Nanobody replacements against a Pseudomonas DUF1652 domain-containing protein

The starting design is a 125-residue nanobody (VHH) that sits against a largely helical surface of its target, a DUF1652 domain-containing protein from Pseudomonas, using its CDR2 and CDR3 loops. All structures and outcomes here come from computation, and none was measured in an experiment.

Target sequence: MKPAAEQSLETLRQALKPLTAEFVVRGRMVEVRVHDGPDIEPYVVLLPLSKLENMRGISQVVLEARQHLAVSMARSRQHAASKD

Starting nanobody: QVQLVESGGGSVQAGGSLRLSCAASGQTSSTKAYGWFRQAPGKEREGVAALDVKVRVPYYADSVKGRFTVSLDNAKNTVYLQMNSLKPEDTALYYCAAAKELSDDPFDPSGYDYWGQGTQVTVSA

A model of the two together, with the target as the first chain:
């Protein structure tokens, strides 16, 4: 993995805090997993590494991850409330 | 229509620190990125740091990583550049810039619509 790609993944990890991000690089692709605790369905996406090497691409992934986890959290709260 | 006014420049010895400020006014809510650029005598203007406003993601040129930090105070519409461990090579006129649209390259000056007049930073050995 090139140093520029490593820096891009670290930029994404810092931007997503306090969410936890995990990356698995497979050739030119990266699997990105973003967690908000063990009980919330994580955001998972497989992307070209090249998408993360520019500002527009990083912005899109951060927004998508945050939106997904917000929806997953809302669903988890509704499910928990209905069981009470 | 965004106006940008830089301040905080000055002279320091190598190893010193300075904090630049960029006060933004006008239609600042439409700004999607801020950038810091610099130009030394006889050199091309170069990007130093940038900030994606919506997601708060910063970008740094390799030459300043670990030493410079960009940040935004939304309440004051003020962008900062904290410059630590300054070197003589950092001597330049520093410009703040604002973009209405994100571009792929945070350090491409053509992606920025509004520019300040610049503030001088001088680092002596």
């Amino acid at each position: 993995m090139k140093p520029a790609a490593e820096q891009s993944l670290e930029t994404l990890r810092q931007a997503l805090k306090p969410l936890t991000a995990e990356f698995v690089v497979r050739g030119r692709m990266v699997e990105v997993r973003v967690h908000d605790g063990p009980d919330i369905e994580p955001y998972v996406v497989l992307l070209p590494l090249s998408k993360l090497e520019n500002m527009r691409g990083i912005s899109q992934v951060v927004l998508e991850a945050r939106q997904h986890l917000a929806v997953s959290m809302a669903r988890s709260r509704q499910h928990a409330a209905s069981k009470d | 229509q965004v106006q940008l006014v830089e301040s905080g420049g000055g002279s320091v010895q190598a190893g010193g620190s300075l904090r630049l400020s960029c006060a933004a006014s006008g239609q600042t809510s439409s700004t999607k990125a801020y950038g810091w650029f610099r130009q030394a005598p006889g050199k091309e203007r170069e990007g130093v740091a940038a900030l994606d406003v919506k997601v708060r993601v910063p970008y740094y040129a390799d030459s300043v990583k670990g030493r410079f930090t960009v940040s935004l105070d939304n309440a004051k519409n003020t962008v900062y550049l904290q410059m630590n461990s300054l070197k003589p090579e950092d001597t330049a006129l520093y410009y703040c810039a604002a973009a209405k649209e994100l571009s792929d390259d945070p350090f491409d000056p053509s992606g920025y619509d509004y520019w300040g007049q610049g503030t001088q930073v001088t680092v002596s050995a």

Residues are numbered sequentially along each chain, not by an antibody scheme. In CDR2, Asp52 hydrogen-bonds to target Ser59, and Lys54 rests against target Leu63. Binder Val55 touches target Ser59, Val62 and Leu63 and makes a backbone hydrogen bond to target Arg66. Binder Val57 and Tyr59 both meet target Ile58, and the tyrosine also reaches target Met55.

In CDR3, Leu102 and Pro106 lie against that same methionine, and Leu102 makes a backbone hydrogen bond to target Arg56. Binder Asp104 touches target Asn54, shares a main-chain hydrogen bond with Met55 and forms a salt bridge with Arg56.

Every replacement is made in the nanobody. Each step is compared with the parent sequence, meaning the best design up to that point.

Q: What does Leu102Ile do in CDR3?

A: Predicted binding is weaker, and the starting design remains the parent sequence. Leucine lies against target Met55, with its backbone bonded to target Arg56, whereas the isoleucine variant cannot be placed reliably. The two side chains are the same size, but isoleucine branches closer to the backbone, so shape may matter here.

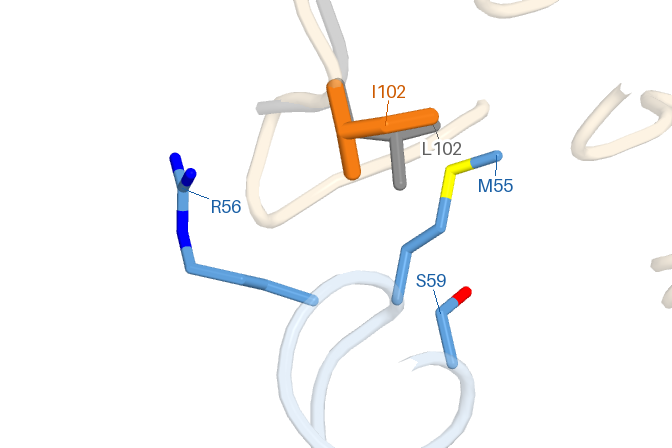
Leu102Ile beside target Met55, Arg56 and Ser59, with the old side chain gray, the new one orange and target residues blue, as in all the close-ups. Here and below, any dashes link polar atoms that lie close in one sampled model; a bond that most other predictions lack is treated as absent in the text.

Q: What comes of reversing a charge in CDR2 with Lys54Glu?

A: Predicted binding is stronger, and Glu54 becomes part of the parent sequence. Both lysine and glutamate rest against target Leu63, so the contacts do not explain the gain. One possibility is that a negative charge is better suited to a helix that carries target Arg56 and Arg66, although no new salt bridge appears.

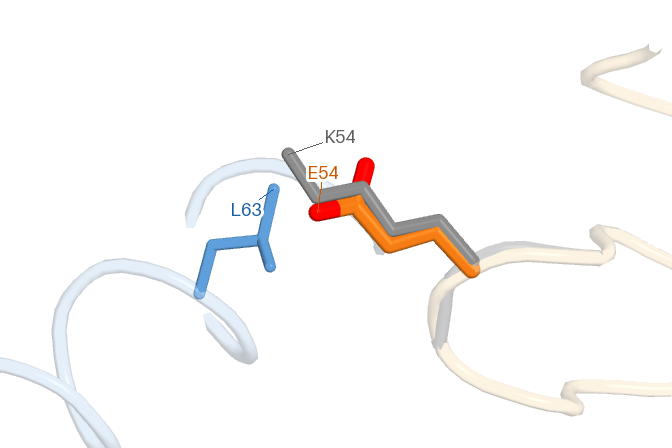
Lys54Glu with target Leu63.

Q: How does Asp52Pro fare in the same loop?

A: It weakens predicted binding and is dropped. Aspartate hydrogen-bonds to target Ser59, while proline gives up that bond and touches target Met55 instead. Proline's ring has no polar group to offer the serine, and the new nonpolar contact apparently does not make up the loss.

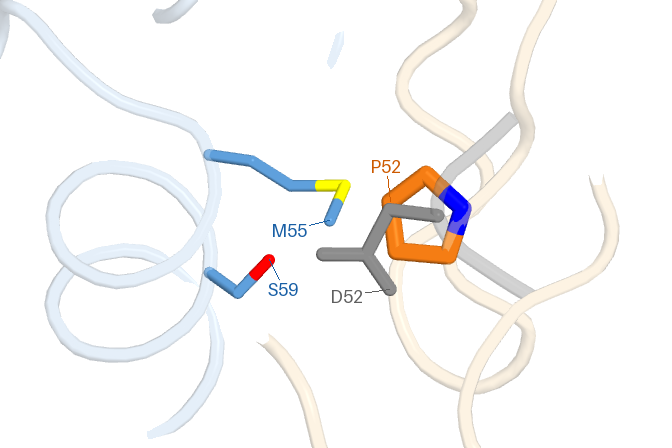
Asp52Pro with target Met55 and Ser59.

Q: What happens with Val55Asn, also in CDR2?

A: Predicted binding is much weaker, so valine stays. It nestles against target Ser59, Val62 and Leu63, a mostly hydrophobic patch on the helix. With asparagine, no dependable binding arrangement emerges. A polar amide is probably a poor match for that surface, where it would shed water and find few hydrogen-bond partners in return.

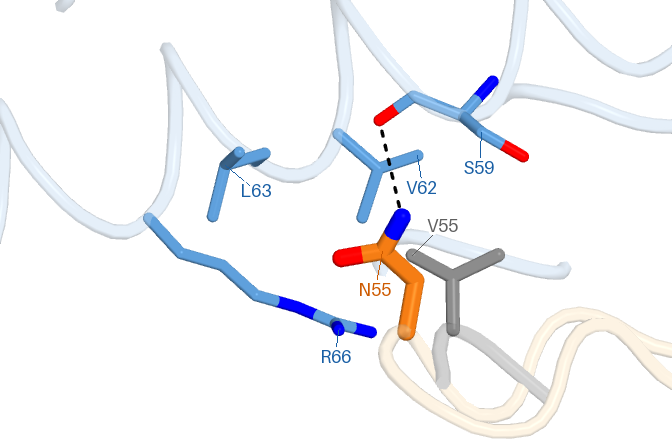
Val55Asn with target Ser59, Val62, Leu63 and Arg66.

Q: What is the effect of Asp104Leu in CDR3?

A: The variant has weaker predicted binding and is set aside. Leucine keeps the contact with target Asn54, but loses both the salt bridge to target Arg56 and the main-chain hydrogen bond to target Met55. Binder Leu102 gains a contact with Arg56, which seems too little to compensate for the lost polar pairings.

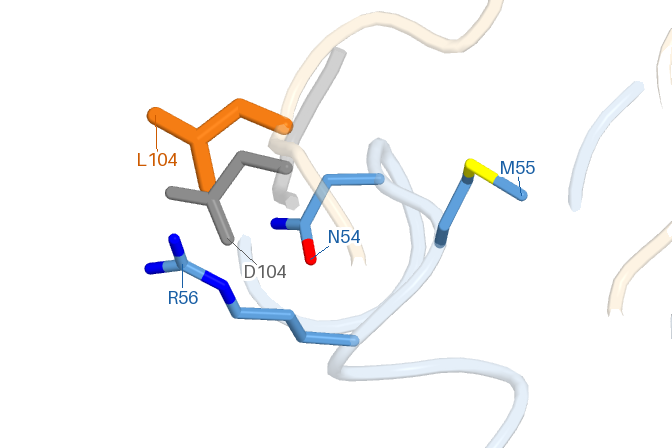
Asp104Leu with target Asn54, Met55 and Arg56.

Q: And Ser103Ala, one position along?

A: Predicted binding is essentially unchanged, and the parent sequence keeps its serine. Either residue only grazes target Met55 and Arg56. Removing the hydroxyl makes little difference, which suggests that this side chain contributes little even though its neighbors on both sides engage the target.

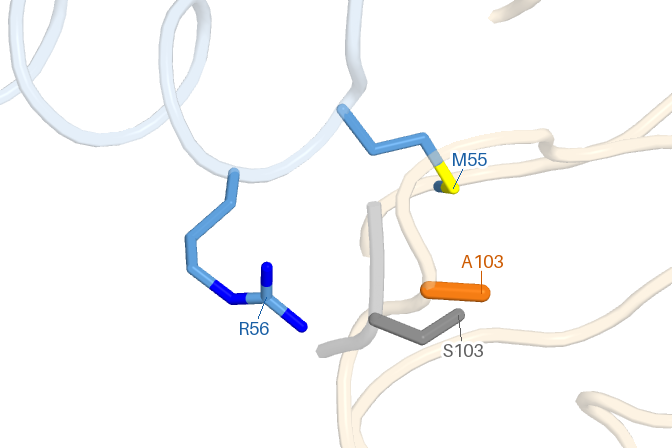
Ser103Ala with target Met55 and Arg56.

Q: Where does Pro106Leu in CDR3 lead?

A: To much weaker predicted binding, so it is not kept. Proline sits against target Met55, and with leucine the nanobody's position becomes uncertain. Leucine is also hydrophobic, so that property alone is not enough. Proline's compact ring may fit the space better, or its rigidity may help shape the loop.

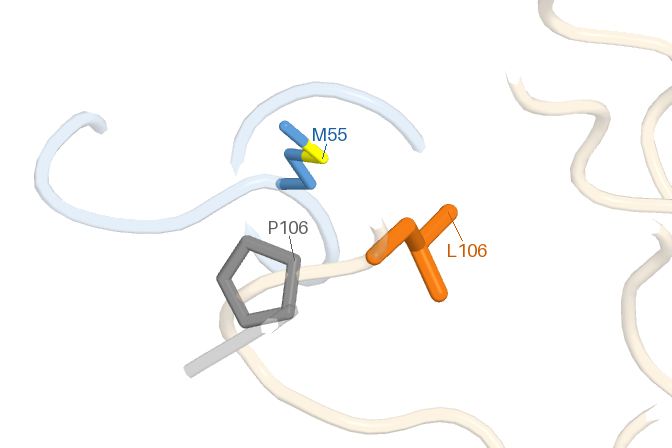
Pro106Leu with target Met55.

Q: What does Tyr59Leu do in CDR2?

A: Predicted binding becomes far weaker, and tyrosine is retained. In the parent sequence it lies against target Met55, while the leucine variant has no trustworthy placement. Aromatic rings often pair well with methionine, and a shorter, branched side chain may be unable to reproduce that fit.

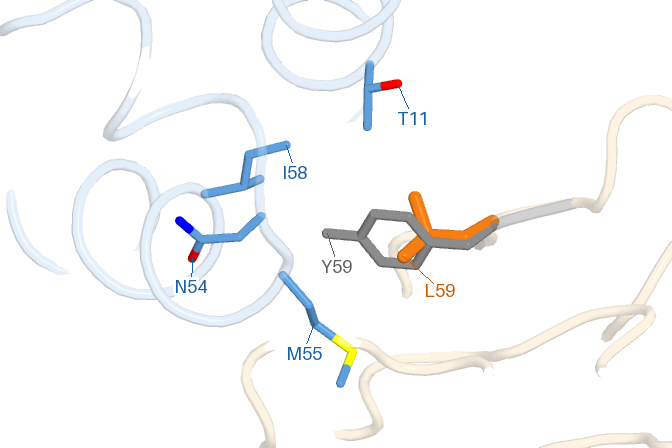
Tyr59Leu, with the variant laid onto the earlier design's pose, beside target Thr11, Asn54, Met55 and Ile58.

Q: How does Leu102Phe compare with the parent sequence?

A: Its predicted binding is much weaker, and it is discarded. Leucine's contact with target Met55 and its backbone bond to target Arg56 give way to a complex that cannot be modelled with confidence. Phenylalanine is hydrophobic too, but its broad, rigid ring may not fit where leucine does.

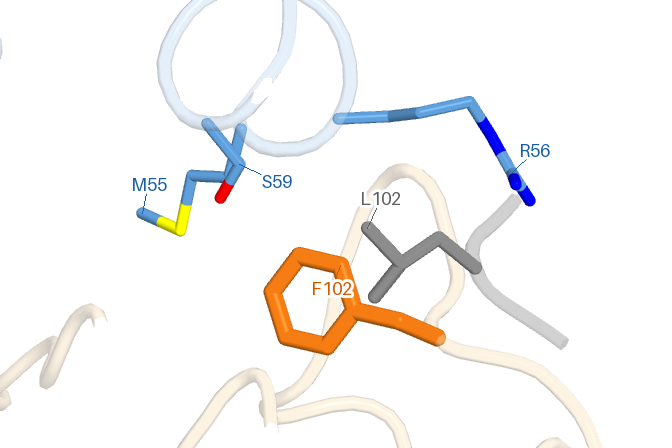
Leu102Phe with target Met55, Arg56 and Ser59.

Q: What about Tyr59Arg?

A: Predicted binding is far weaker, leaving the parent sequence as it was. The tyrosine that meets target Met55 is exchanged for a flexible, positively charged side chain, and no reliable arrangement is found. Arginine has ample length, so reach alone does not appear to be what this position needs.

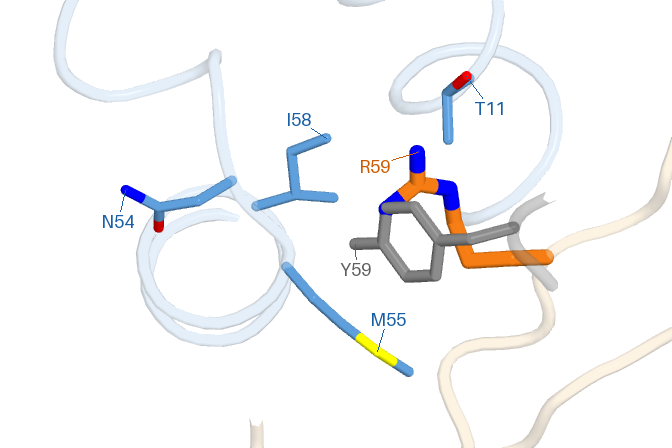
Tyr59Arg with target Thr11, Asn54, Met55 and Ile58.

Q: What follows from Leu102Asp?

A: Much weaker predicted binding follows, and leucine stays. An acid might seem a natural partner for target Arg56, but this position bonds to the arginine through the backbone, while leucine also provides nonpolar contact with target Met55. Aspartate likely serves that second role poorly, and the variant's placement is unresolved.

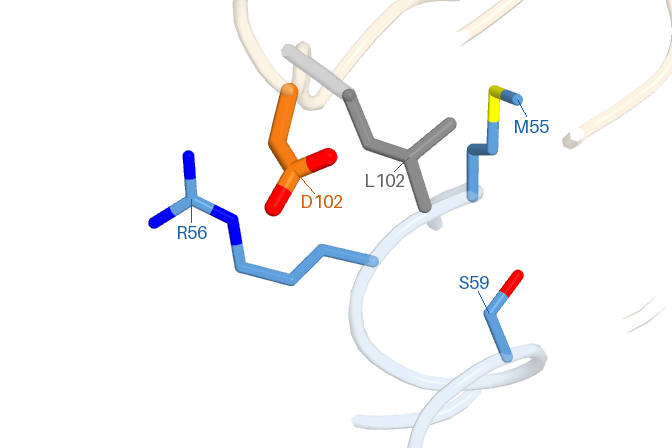
Leu102Asp with target Met55, Arg56 and Ser59.

Q: What does the design make of Tyr59Phe?

A: Predicted binding is much weaker, so the replacement is rejected. Phenylalanine keeps the ring that could lie against target Met55, yet the variant has no well-defined position on the target. Only the hydroxyl is missing, which points to a role for that group. The contacts do not reveal that role, since tyrosine shows no hydrogen bond to the target.

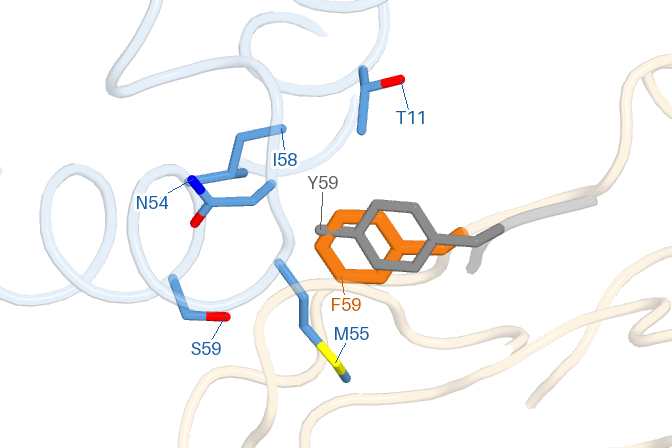
Tyr59Phe with target Thr11, Asn54, Met55, Ile58 and Ser59.

Q: How does Leu102Ile behave now that the parent sequence carries Glu54?

A: Predicted binding is again weaker, and leucine remains. This time the variant can be placed: isoleucine keeps the contact with target Met55 and the backbone bond to target Arg56, and also leans against that arginine. These contacts do not account for the decline, though the different branching may subtly strain the fit.

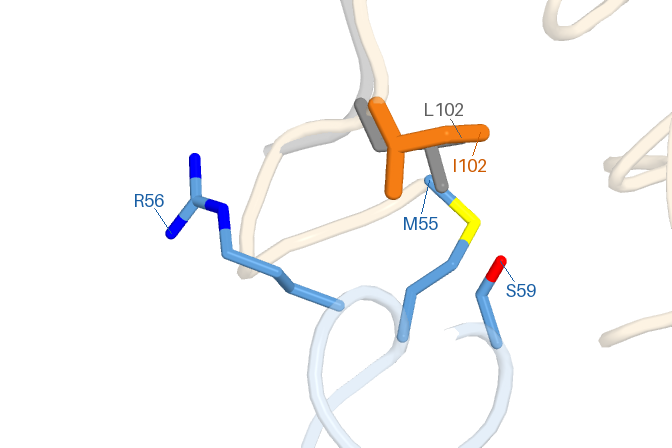
Leu102Ile with target Met55, Arg56 and Ser59.

Q: What results from Val55Trp in CDR2?

A: The result is far weaker predicted binding, and it is not carried forward. Valine fits against target Ser59, Val62 and Leu63, whereas the tryptophan variant settles into no convincing arrangement. Its double ring is probably too bulky here. Taken with asparagine, this suggests that both size and polarity matter.

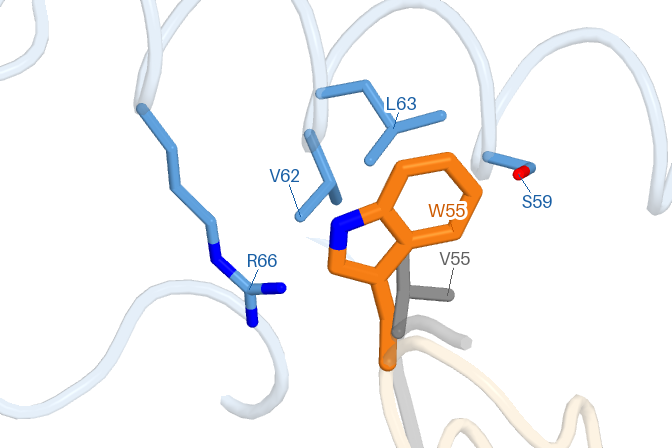
Val55Trp, with the variant laid onto the earlier design's pose, beside target Ser59, Val62, Leu63 and Arg66.

Q: How does Leu102Pro turn out?

A: It makes predicted binding much weaker and is left behind. Leucine engages target Met55 and, through the backbone, target Arg56, but the proline variant cannot be positioned with any assurance. Proline is shorter and restricts the main chain, so it could disturb both interactions at once.

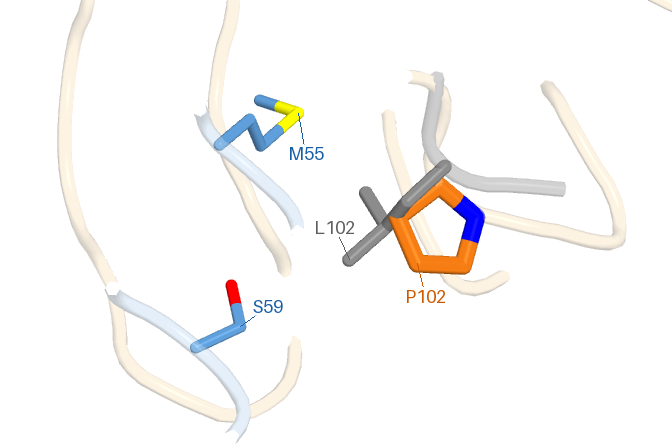
Leu102Pro with target Met55 and Ser59.

Q: What does Val57Tyr do in CDR2?

A: Predicted binding is stronger, and the parent sequence now carries Tyr57 along with Glu54. The valine, which met target Ile58 in the starting design, touches target Ala15 in the model just before this step. Tyrosine keeps that contact and extends to target Thr11 and Gln14. The gain plausibly comes from the ring covering more of this helix near the target's N-terminus.

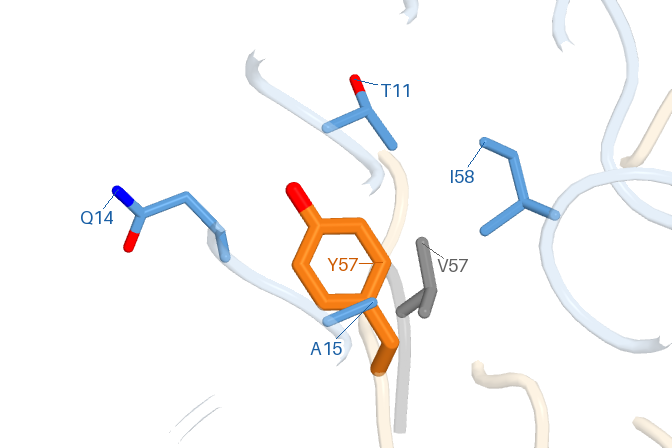
Val57Tyr with target Thr11, Gln14, Ala15 and Ile58.

Q: And Leu102Tyr, in CDR3?

A: Predicted binding is far weaker, so leucine holds its place against target Met55, with its backbone bonded to target Arg56. As with phenylalanine, the model gives no dependable placement. Aliphatic, aromatic, acidic and cyclic alternatives have all done worse here, which suggests a need for leucine's particular shape as well as its nonpolar character.

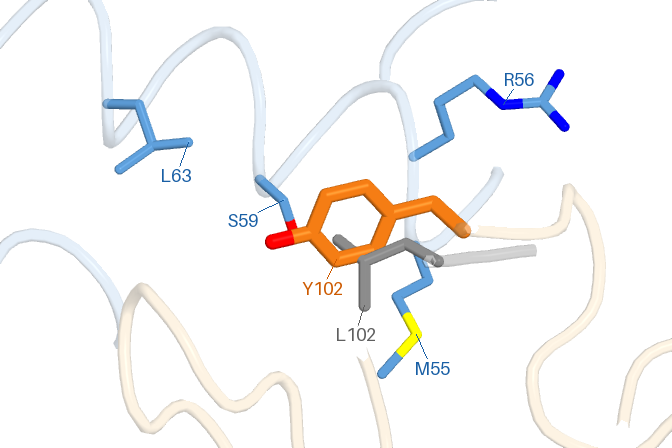
Leu102Tyr with target Met55, Arg56, Ser59 and Leu63.

Q: What is the outcome of Glu54Tyr in CDR2?

A: Predicted binding is much weaker, and glutamate is kept. In this parent sequence it touches target Leu63 and makes a backbone hydrogen bond to target Arg66. The tyrosine variant's placement is in doubt. Lysine and glutamate are both slender and flexible, so the ring may be awkward here, and losing the negative charge may add to the cost.

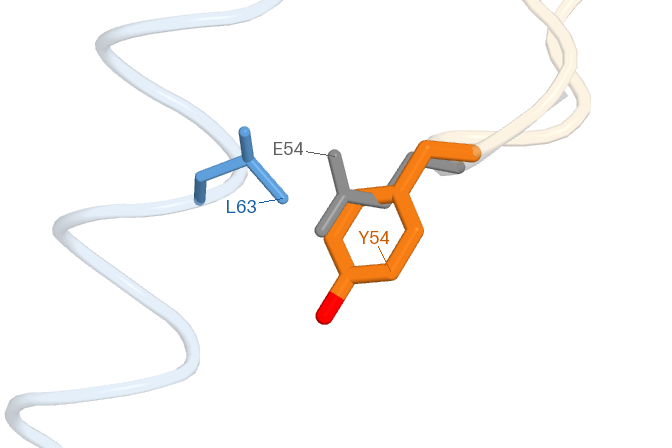
Glu54Tyr with target Leu63.

Q: What happens with Val55Ile in that loop?

A: Predicted binding is stronger, and Ile55 joins the parent sequence. Like valine, isoleucine contacts target Ser59, Val62 and Leu63 and makes the backbone hydrogen bond to target Arg66. The partners are the same, so the explanation can only be inferred. An extra methylene group may fill the patch more snugly, without asparagine's polarity or tryptophan's bulk.

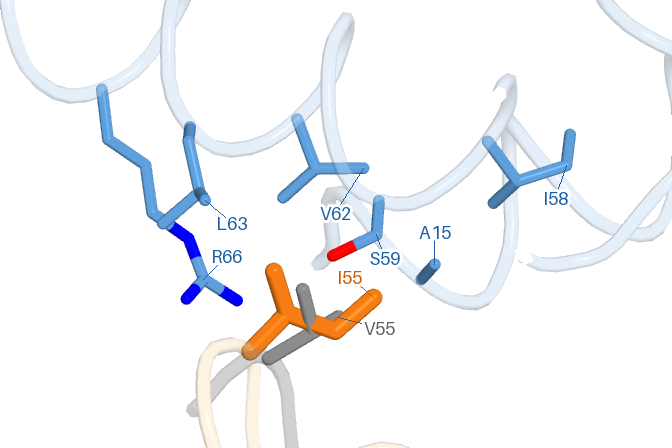
Val55Ile with target Ala15, Ile58, Ser59, Val62, Leu63 and Arg66.

The best design overall is Lys54Glu/Val55Ile/Val57Tyr, with all three replacements in CDR2. Its predicted binding is much stronger than that of the starting design, and its interface is modelled with confidence.

Final nanobody: QVQLVESGGGSVQAGGSLRLSCAASGQTSSTKAYGWFRQAPGKEREGVAALDVEIRYPYYADSVKGRFTVSLDNAKNTVYLQMNSLKPEDTALYYCAAAKELSDDPFDPSGYDYWGQGTQVTVSA

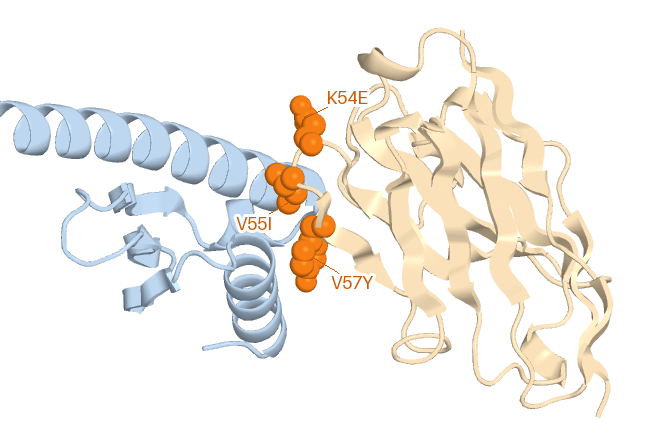
The whole final complex, with the target pale blue, the binder pale orange and the side chains that differ from the start shown as orange spheres.

For this target, the predictions favor a closely fitted surround for its Met55, supplied by binder Tyr59, Leu102 and Pro106. Every replacement tried at these positions weakens predicted binding, even changes as modest as leucine to isoleucine or tyrosine to phenylalanine. They also favor keeping the polar anchors: binder Asp52 bonded to target Ser59, and binder Asp104 paired with target Arg56 and the Met55 backbone. Binder position 103 accepts serine or alanine about equally.

The computed gains lie in CDR2. Binder position 55 does best with a medium-sized aliphatic side chain, isoleucine, against target Ser59, Val62 and Leu63. Binder position 57 benefits from a tyrosine that reaches target Thr11, Gln14 and Ala15, and binder position 54 prefers glutamate to lysine or tyrosine beside target Leu63. The predictions argue against aromatic bulk at binder positions 54, 55 and 102, against a polar amide at 55 or an acid at 102, and against trading either anchoring aspartate for a nonpolar residue.